# Substitutions in a minibinder against YceD

The target was the large ribosomal RNA subunit accumulation protein YceD from Tolumonas.

Target sequence: MQKVKLPIKIDPVRCAAKRLDYQGIVEAKHMPRLAESSKRIVGDIEATLSLFTDAQGLVVLQGTAEVTLIVECQRCSGEFEYHCKAAFSYTPLLKNTIEDELPESYELVELDENGEFDLNELLEDELILSMPIVAMHPEDECPMAGAQMTWGEINPADERPNPFAVLTSLKRK

Starting binder sequence: NRRRAARSRRVRRIMEWFAEQLHEVREIFRQAKASASAENRERYEAFEQAVIEALERRFEALMRRR

Here is the predicted structure of the unmutated complex.
């Protein structure tokens, strides 16, 4: 199935009135900050978006973004693929928006003169925020797990319990 | 104006994210260093610094948007 390129600019109020759903891609060339936060981007960003009005009458942009990145393992310095996923909910800043009354789960997005926002910048922020604190292979996939690392050898007897195991839970969905 | 309100909320989110990540990094490495030999403690300090520097670069990348 051929994937559809998503629009760069979206009018969230108009789209929410029509209850539009999008599923498609954003090209990696539009993600320079994400590229510089990794070694490189593999393929394109896949995104889903739903625009609707919630029960309180707020316009909502809700969606997901996924991308495969090449990152450097901080344990062994080798490159590996990291599958980055983000989920988000936004409401546009409108004339009647009262920021203090917004649910904490909603982020604000600014609209330009045409009532549109830039989807690429929004998705790029969300993906960067979703990258792991420490980039390391899963323990069973790293050739240097429990072995010497460029910046220091970690003696297993000195490192029990595994202090880094919590990092994978901090990045969970 | 309202555009400032949206930018201020975004900046606050990014700053809170950075503070939370930094706190967690420091806590993880504090625990690792507490149980480490003197030699391994020094290596954990270098590792911690590298992780913090990578986190700072992500923070700067997020702040450069608009």
């Amino acid at each position: 199935m051929q994937k559809v390129k998503l629009p760069i600019k979206i009018d969230p109020v108009r789209c929410a009135a029509k209850r539009l759903d999008y599923q498609g891609i954003v090209e990696a060339k539009h993600m320079p900050r994400l590229a510089e936060s990794s070694k490189r981007i593999v393929g394109d960003i896949e995104a889903t978006l739903s625009l609707f009005t919630d029960a309180q009458g707020l316009v909502v942009l809700q969606g997901t973004a996924e991308v495969t990145l090449i990152v450097e393992c901080q344990r062994c310095s080798g490159e590996f693929e990291y599958h980055c996923k983000a989920a988000f909910s936004y409401t546009p800043l409108l004339k009647n928006t009262i920021e203090d009354e917004l649910p904490e789960s909603y982020e604000l997005v600014e609209l330009d003169e045409n009532g549109e926002f830039d989807l690429n910048e929004l998705l790029e922020d969300e993906l960067i925020l979703s990258m792991p604190i420490v980039a390391m292979h899963p323990e069973d996939e790293c050739p240097m797990a429990g072995a010497q690392m460029t910046w220091g050898e970690i003696n297993p007897a000195d490192e029990r319990p595994n202090p880094f195991a919590v990092l994978t839970s901090l990045k969970r969905k | 104006n309202r555009r400032r309100a949206a930018r201020s909320r975004r900046v606050r989110r990014i700053m809170e994210w950075f503070a939370e990540q930094l706190h967690e990094v420091r806590e993880i490495f504090r625990q690792a260093k507490a149980s480490a030999s003197a030699e391994n403690r020094e290596r954990y300090e270098a590792f911690e610094q590298a992780v913090i520097e990578a986190l700072e670069r992500r923070f700067e990348a997020l702040m450069r948007r608009r």

All structures and binding changes described here were predicted by computation, and none was observed in an experiment.

1. N40H+Y44M ranked about level with the starting binder, which remained the template, the best design so far and the basis for the next. Binder Y44, in helix 2, had rested against target F164, whereas M44 found no steady partner. H40 grazed target W151, where N40 had made no lasting contact. The binder shifted, gaining contacts with target L108 and I133 while losing others with V166 and F164, so gains and losses may have cancelled.

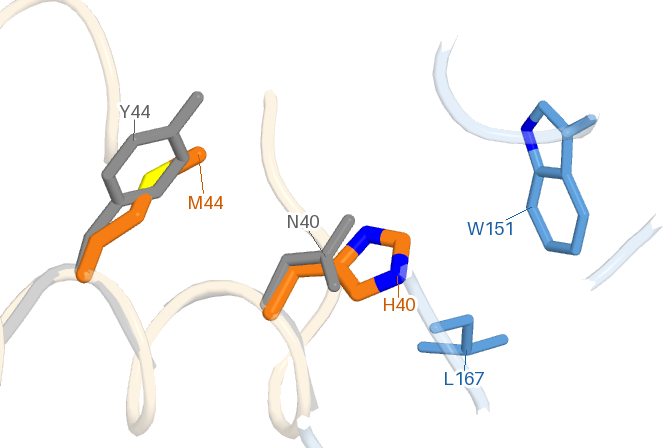
N40H+Y44M near target W151 and L167, with the old binder laid onto the new pose, old side chains in gray, new ones in orange and target residues in blue. Each close-up shows one of several predicted models, with close polar atoms joined by dashes; the description keeps to bonds found in a majority of the models.

2. R9K+R13K+A36L+R58V made predicted binding far weaker, and the binder could not be placed reliably. In the template, binder R9 and R13 in helix 1 formed salt bridges, the first with target E99 and the second with E107 and E126. Binder R58 in helix 2 hydrogen-bonded to the target backbone at I128, M131 and P132, while loop residue A36 had no steady contact. Losing the arginines was the likely cause, although no substitution could be singled out.

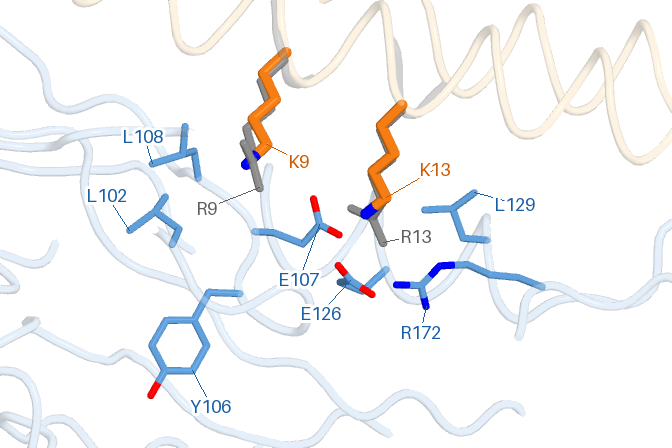
R9K+R13K with target L102, Y106, E107, L108, E126 and L129.

3. N40G+Y44F was predicted to be harmless but brought no gain, so it was not kept. Binder position 40 still lacked a stable partner. Without the tyrosine hydroxyl, the ring at position 44 lay against target P163 in place of F164. As in design 1, these helix 2 positions appeared tolerant of change.

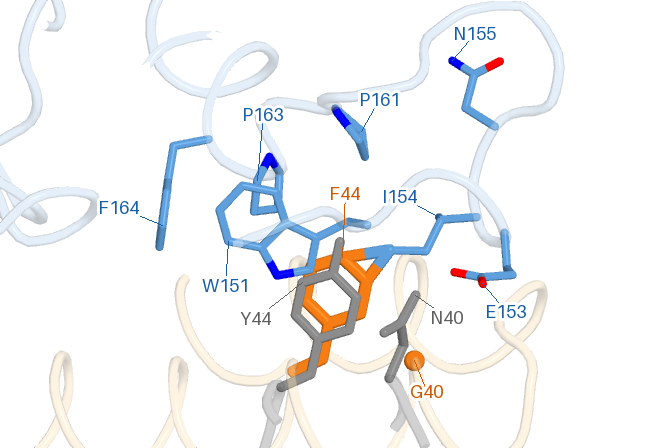
N40G+Y44F with target residues including W151, I154, P163 and F164.

4. With R58K+A61Q, predicted affinity fell sharply. Binder K58 still lay against target I128 and M131, but hydrogen-bonded only to the backbone of M131. Nearby in helix 2, Q61 kept the bond from its own backbone to target R33 and added one to E36. Lysine preserves the charge but lacks arginine's broad guanidinium group, which can reach several backbone carbonyls at once. That difference may have mattered, as may the larger side chain at 61.

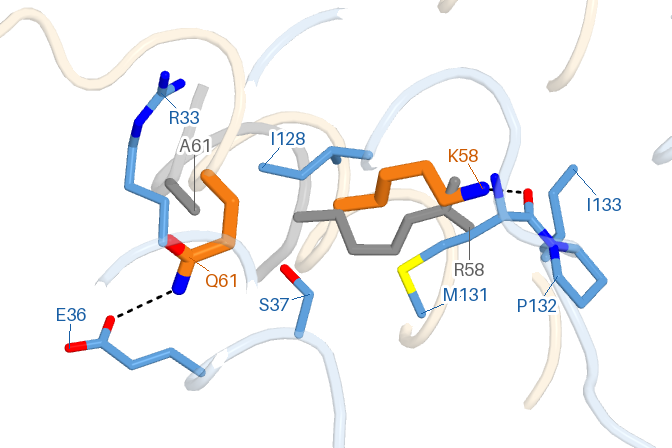
R58K+A61Q with target R33, E36, S37, I128, M131 and P132.

5. W17F+A61S ranked lower than the template. In helix 1, binder F17 covered target L129 as the tryptophan had. S61 retained alanine's backbone bond and added hydrogen bonds to target S37 and the backbone of R33, while binder R58 lost its bond to the backbone of target I128. The smaller ring or the disturbance around R58 could have been responsible; the added polar contacts did not make up for it.

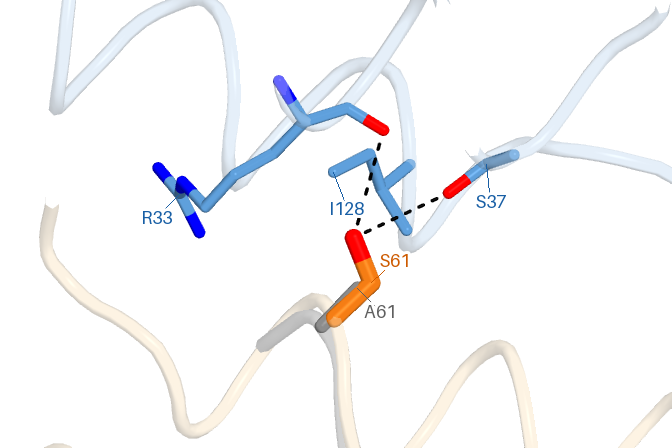
A61S with target R33, S37 and I128.

6. R2S+A36K left predicted binding essentially unchanged, and the template stayed. At the start of helix 1, binder R2 had lain along target L93 and K95, whereas the shorter serine reached only L93. Neighbouring binder R3 picked up target D112. K36, in the binder's loop, made no steady contact, like the alanine before it. The arginine at position 2 thus seemed dispensable.

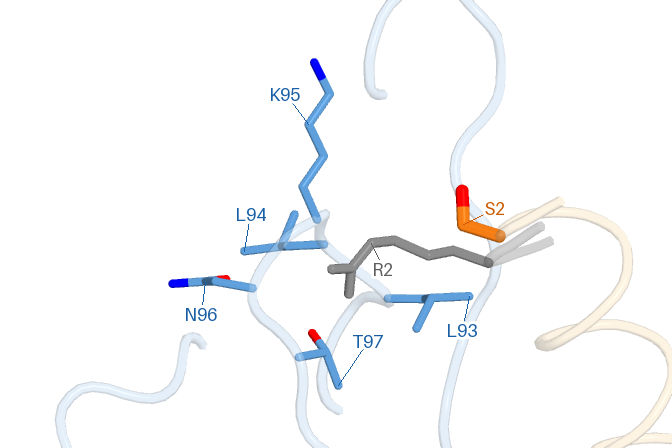
R2S beside the target stretch from L93 to T97.

7. Q21E+F29Y was neither superior nor inferior by the score and was not carried forward. Both helix 1 positions kept their partners, binder E21 against target I133 and Y29 against target F164. Each new side chain closely resembles the old one in shape, which probably let it preserve the packing despite an added charge or hydroxyl.

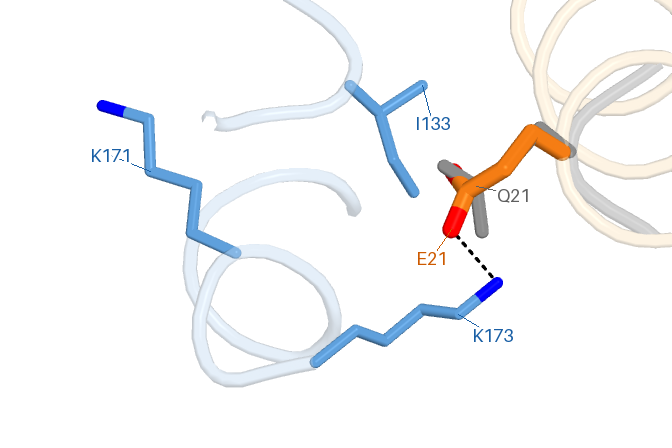
Q21E with target I133, K171 and K173.

8. R2A+R13E+Y44H+A61M was predicted to be very harmful. Binder R13 had hydrogen-bonded to target Y90 and paired with E107 and E126; E13 lost all of this and put a negative charge beside E107. Binder A2 let go of target L93 and K95, H44 moved from F164 to I154 and P163, and M61 added packing against R33 and E36. The salt bridge from binder R7 to target E110 also disappeared. Charge reversal at an acidic patch was the most plausible cause, though it was not tested alone.

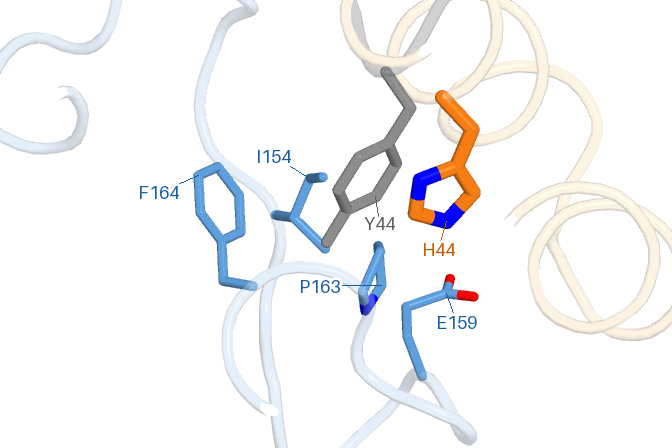
Y44H with target I154, E159, P163 and F164.

9. R13H+N40H ranked far below the template. Binder H13 hydrogen-bonded to target E104 and E107, but arginine's salt bridges and its bond to target Y90 were gone. H40 only brushed target R160, and binder R58 lost its bond to the backbone of target I128. Since N40H had been tolerated in design 1, the evidence pointed to R13H. A shorter, mostly neutral histidine is probably a poor replacement for arginine between glutamates.

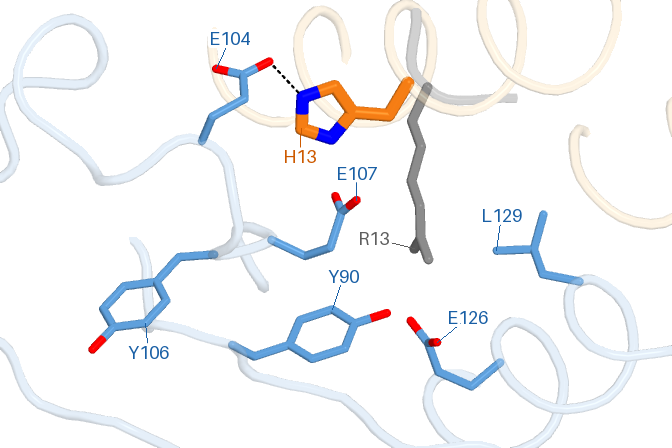
R13H with target Y90, E104, Y106, E107, E126 and L129.

10. For R3K+R10N+S35D+A61E, predicted binding was much weaker, and no dependable bound arrangement emerged. In the template, binder R3 and R10 in helix 1 formed salt bridges with target E110 and D125 respectively, S35 skimmed target R160, and the backbone of A61 bonded to target R33. Together the substitutions removed a positive charge and added negative ones, which plausibly suited this largely acidic surface poorly. Their separate effects remained unknown.

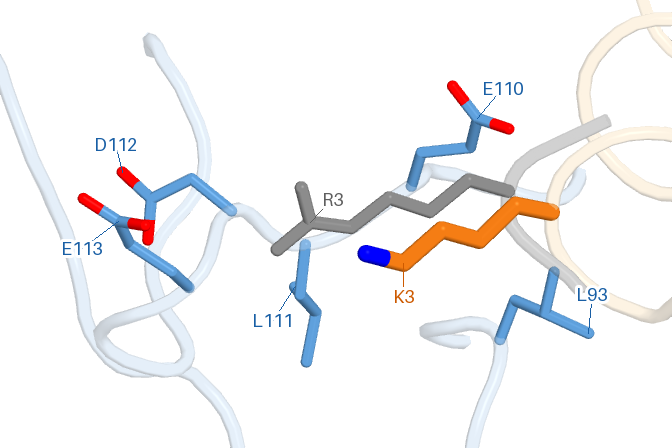
R3K with target L93, E110, L111, D112 and E113.

11. F47V+R58V was inferior by the score. In helix 2, binder F47 had nestled against target V134 and F164, whereas V47 scarcely reached W151. V58 made only glancing contact with target S37 and I128, and its side chain could not replace arginine's hydrogen bonds to the target backbone. The binder shifted, and both shortened side chains may have contributed to the loss. This loss was smaller than in design 4, where lysine had preserved more, so the contacts at 58 alone did not explain its size.

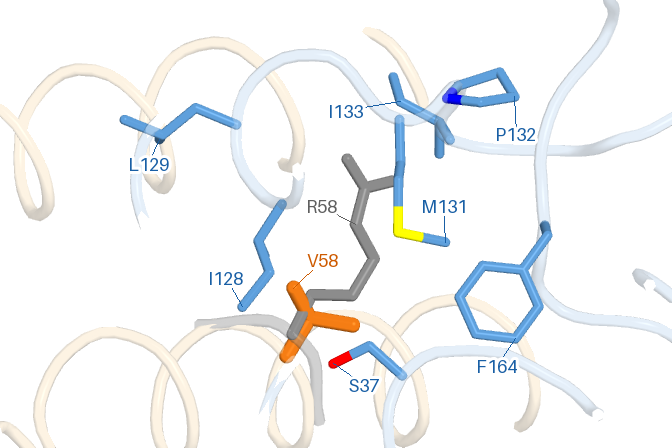
R58V with target S37, I128, L129, M131, P132 and I133.

12. A6M+R13E+A32D+R58W caused a steep fall in predicted affinity and left the binder's placement uncertain. In the template's helix 1, A6 had fitted against target L93 and E110, and A32 against P163. Added bulk or charge may have been unwelcome there. The design also reversed the charge facing target E107 and E126 and replaced the backbone-binding R58 with a bulky ring, so several causes were possible.

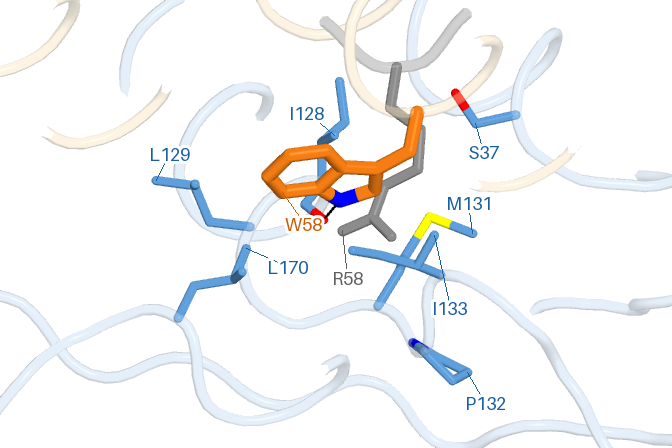
R58W with target S37, I128, M131, P132, I133 and L170.

13. R2K+Y44Q made no appreciable difference to the ranking, and the starting binder remained the template. Binder K2 lay along target L93 and K95 just as arginine had, while Q44 gave up tyrosine's contact with F164. Elsewhere, binder A6 and V25 gained contacts with target L108 and I133, and binder R65 lost its salt bridge to E121. Once more, position 44 did not seem to need an aromatic ring.

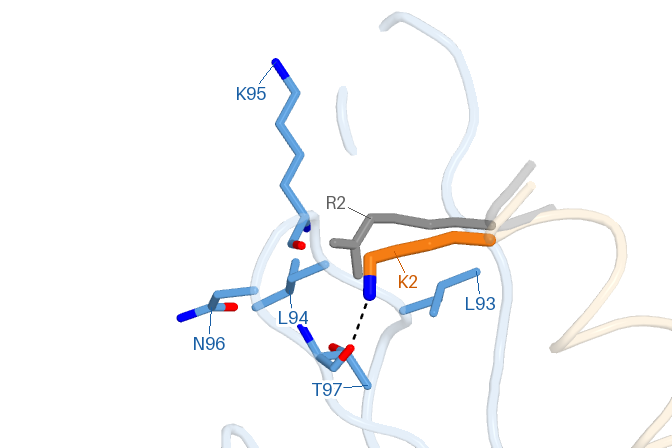
R2K with target L93, L94, K95, N96 and T97.

14. A38G+E45Q+V51S+R57K gave stronger predicted binding and became the template. In helix 2, binder K57 hydrogen-bonded to the backbone of target E36, where R57 had had no steady partner. V51 had sat against target V134, whereas S51 only lightly touched Q74 and V134. Binder positions 38, in the loop, and 45 made no lasting contact before or after. Binder V25, F29 and F47 gained packing against target I133, V134 and R75 respectively, while I28 lost V166. The smaller serine may have let its neighbours settle closer, but credit could go only to the combination.

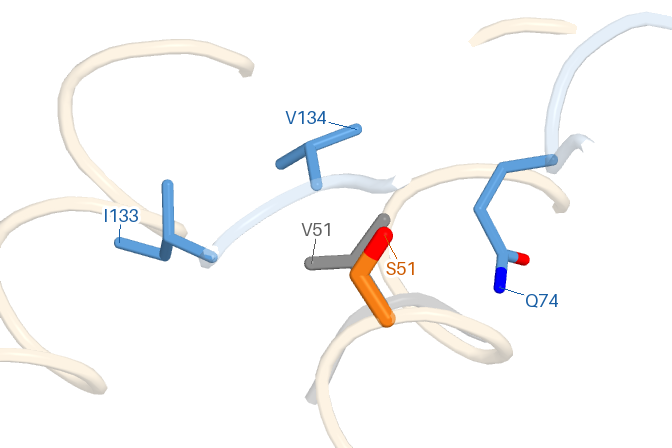
V51S with target Q74, I133 and V134.

15. V25A+R43L+A61S+R66V ranked lower than the new template. Binder A25 still met target I133, while L43 and the terminal V66 lost the arginines' faint contacts with target Q148 and E121. S61 added a hydrogen bond to target R33, but the binder shifted, breaking the bond from its K57 to target E36 and the contact of its F47 with Q74. As in design 5, serine at 61 accompanied a loss, which suggested a preference for alanine without proving it.

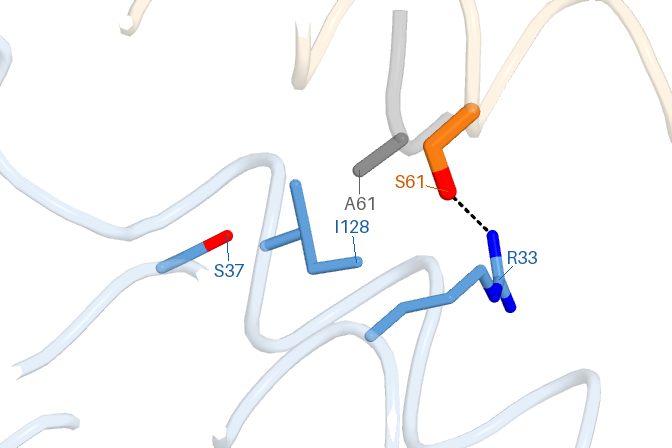
A61S beside target R33, S37 and I128.

16. With Q49E+R65A, predicted affinity held roughly steady, and the template was retained. Binder position 49 in helix 2 had no stable contact in either form. Near the binder's C terminus, A65 traded arginine's salt bridge with target E121 for packing against R33. The bond from binder K57 to target E36 also vanished, suggesting that neither polar link was essential.

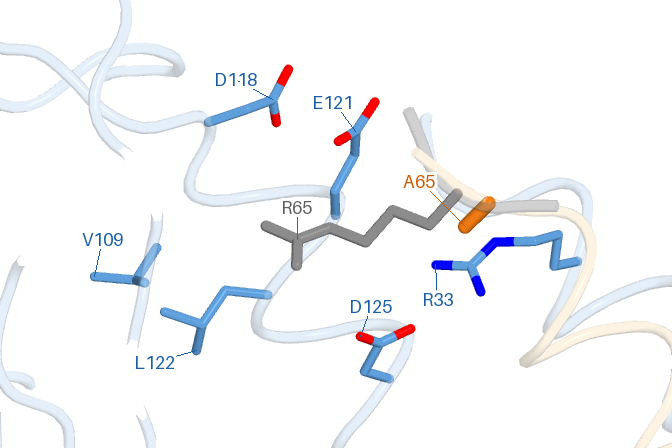
R65A with target R33, D118, E121, L122 and D125.

17. R4S+F47M was predicted to be helpful and was kept. Binder M47 preserved phenylalanine's contacts with target Q74 and R75 and also reached F164. In helix 1, binder E24 and I28 gained packing against target L170 and V166, while position 4 had no steady contact before or after. Flexible methionine may have fitted between these target segments better than a rigid ring, though a contribution from R4S could not be excluded.

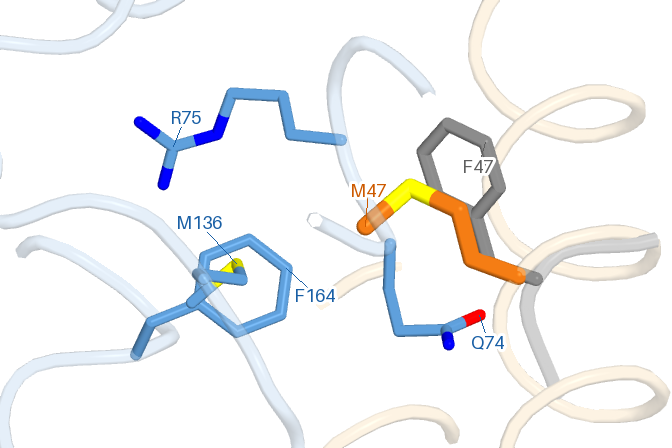
F47M with target Q74, R75, M136 and F164.

The best design overall was design 17, which carried R4S+A38G+E45Q+F47M+V51S+R57K relative to the starting binder. It ranked higher than the start, and its interface was predicted with confidence.

Final binder sequence: NRRSAARSRRVRRIMEWFAEQLHEVREIFRQAKASASGENRERYQAMEQASIEALEKRFEALMRRR

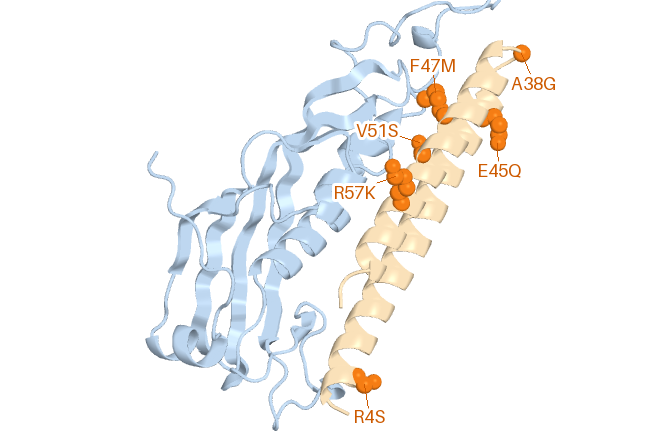
The whole final complex, with the target in pale blue, the binder in pale orange and side chains that differ from the start as orange spheres.

The predictions favored a binder that presented arginines to the target's acidic residues. The clearest case was binder R13, which engaged target Y90, E107 and E126. Binder R7, R9, R10 and R12 added salt bridges to target E110, E99 and D125, although their individual worth was not established. Arginine also appeared preferred at binder position 58, where it bonded to the target backbone at I128, M131 and P132.

The target's hydrophobic surface was met by binder W17 and L62 around L129, and by binder V25, I28 and F29 across I133, V134 and the F164 to L167 stretch. The best design combined a long, flexible, nonpolar methionine at 47 with a small serine at 51 and lysine at 57, each introduced alongside other substitutions. Binder positions 2, 40 and 44 accepted varied side chains with little predicted effect.

The predictions argued against replacing R13 or R58, even with lysine, against putting acidic residues opposite the target's glutamates, and against enlarging A61. Every design that altered position 13, 58 or 61 ranked lower, though always with other substitutions present, and extra hydrogen bonds from position 61 never came with stronger predicted binding.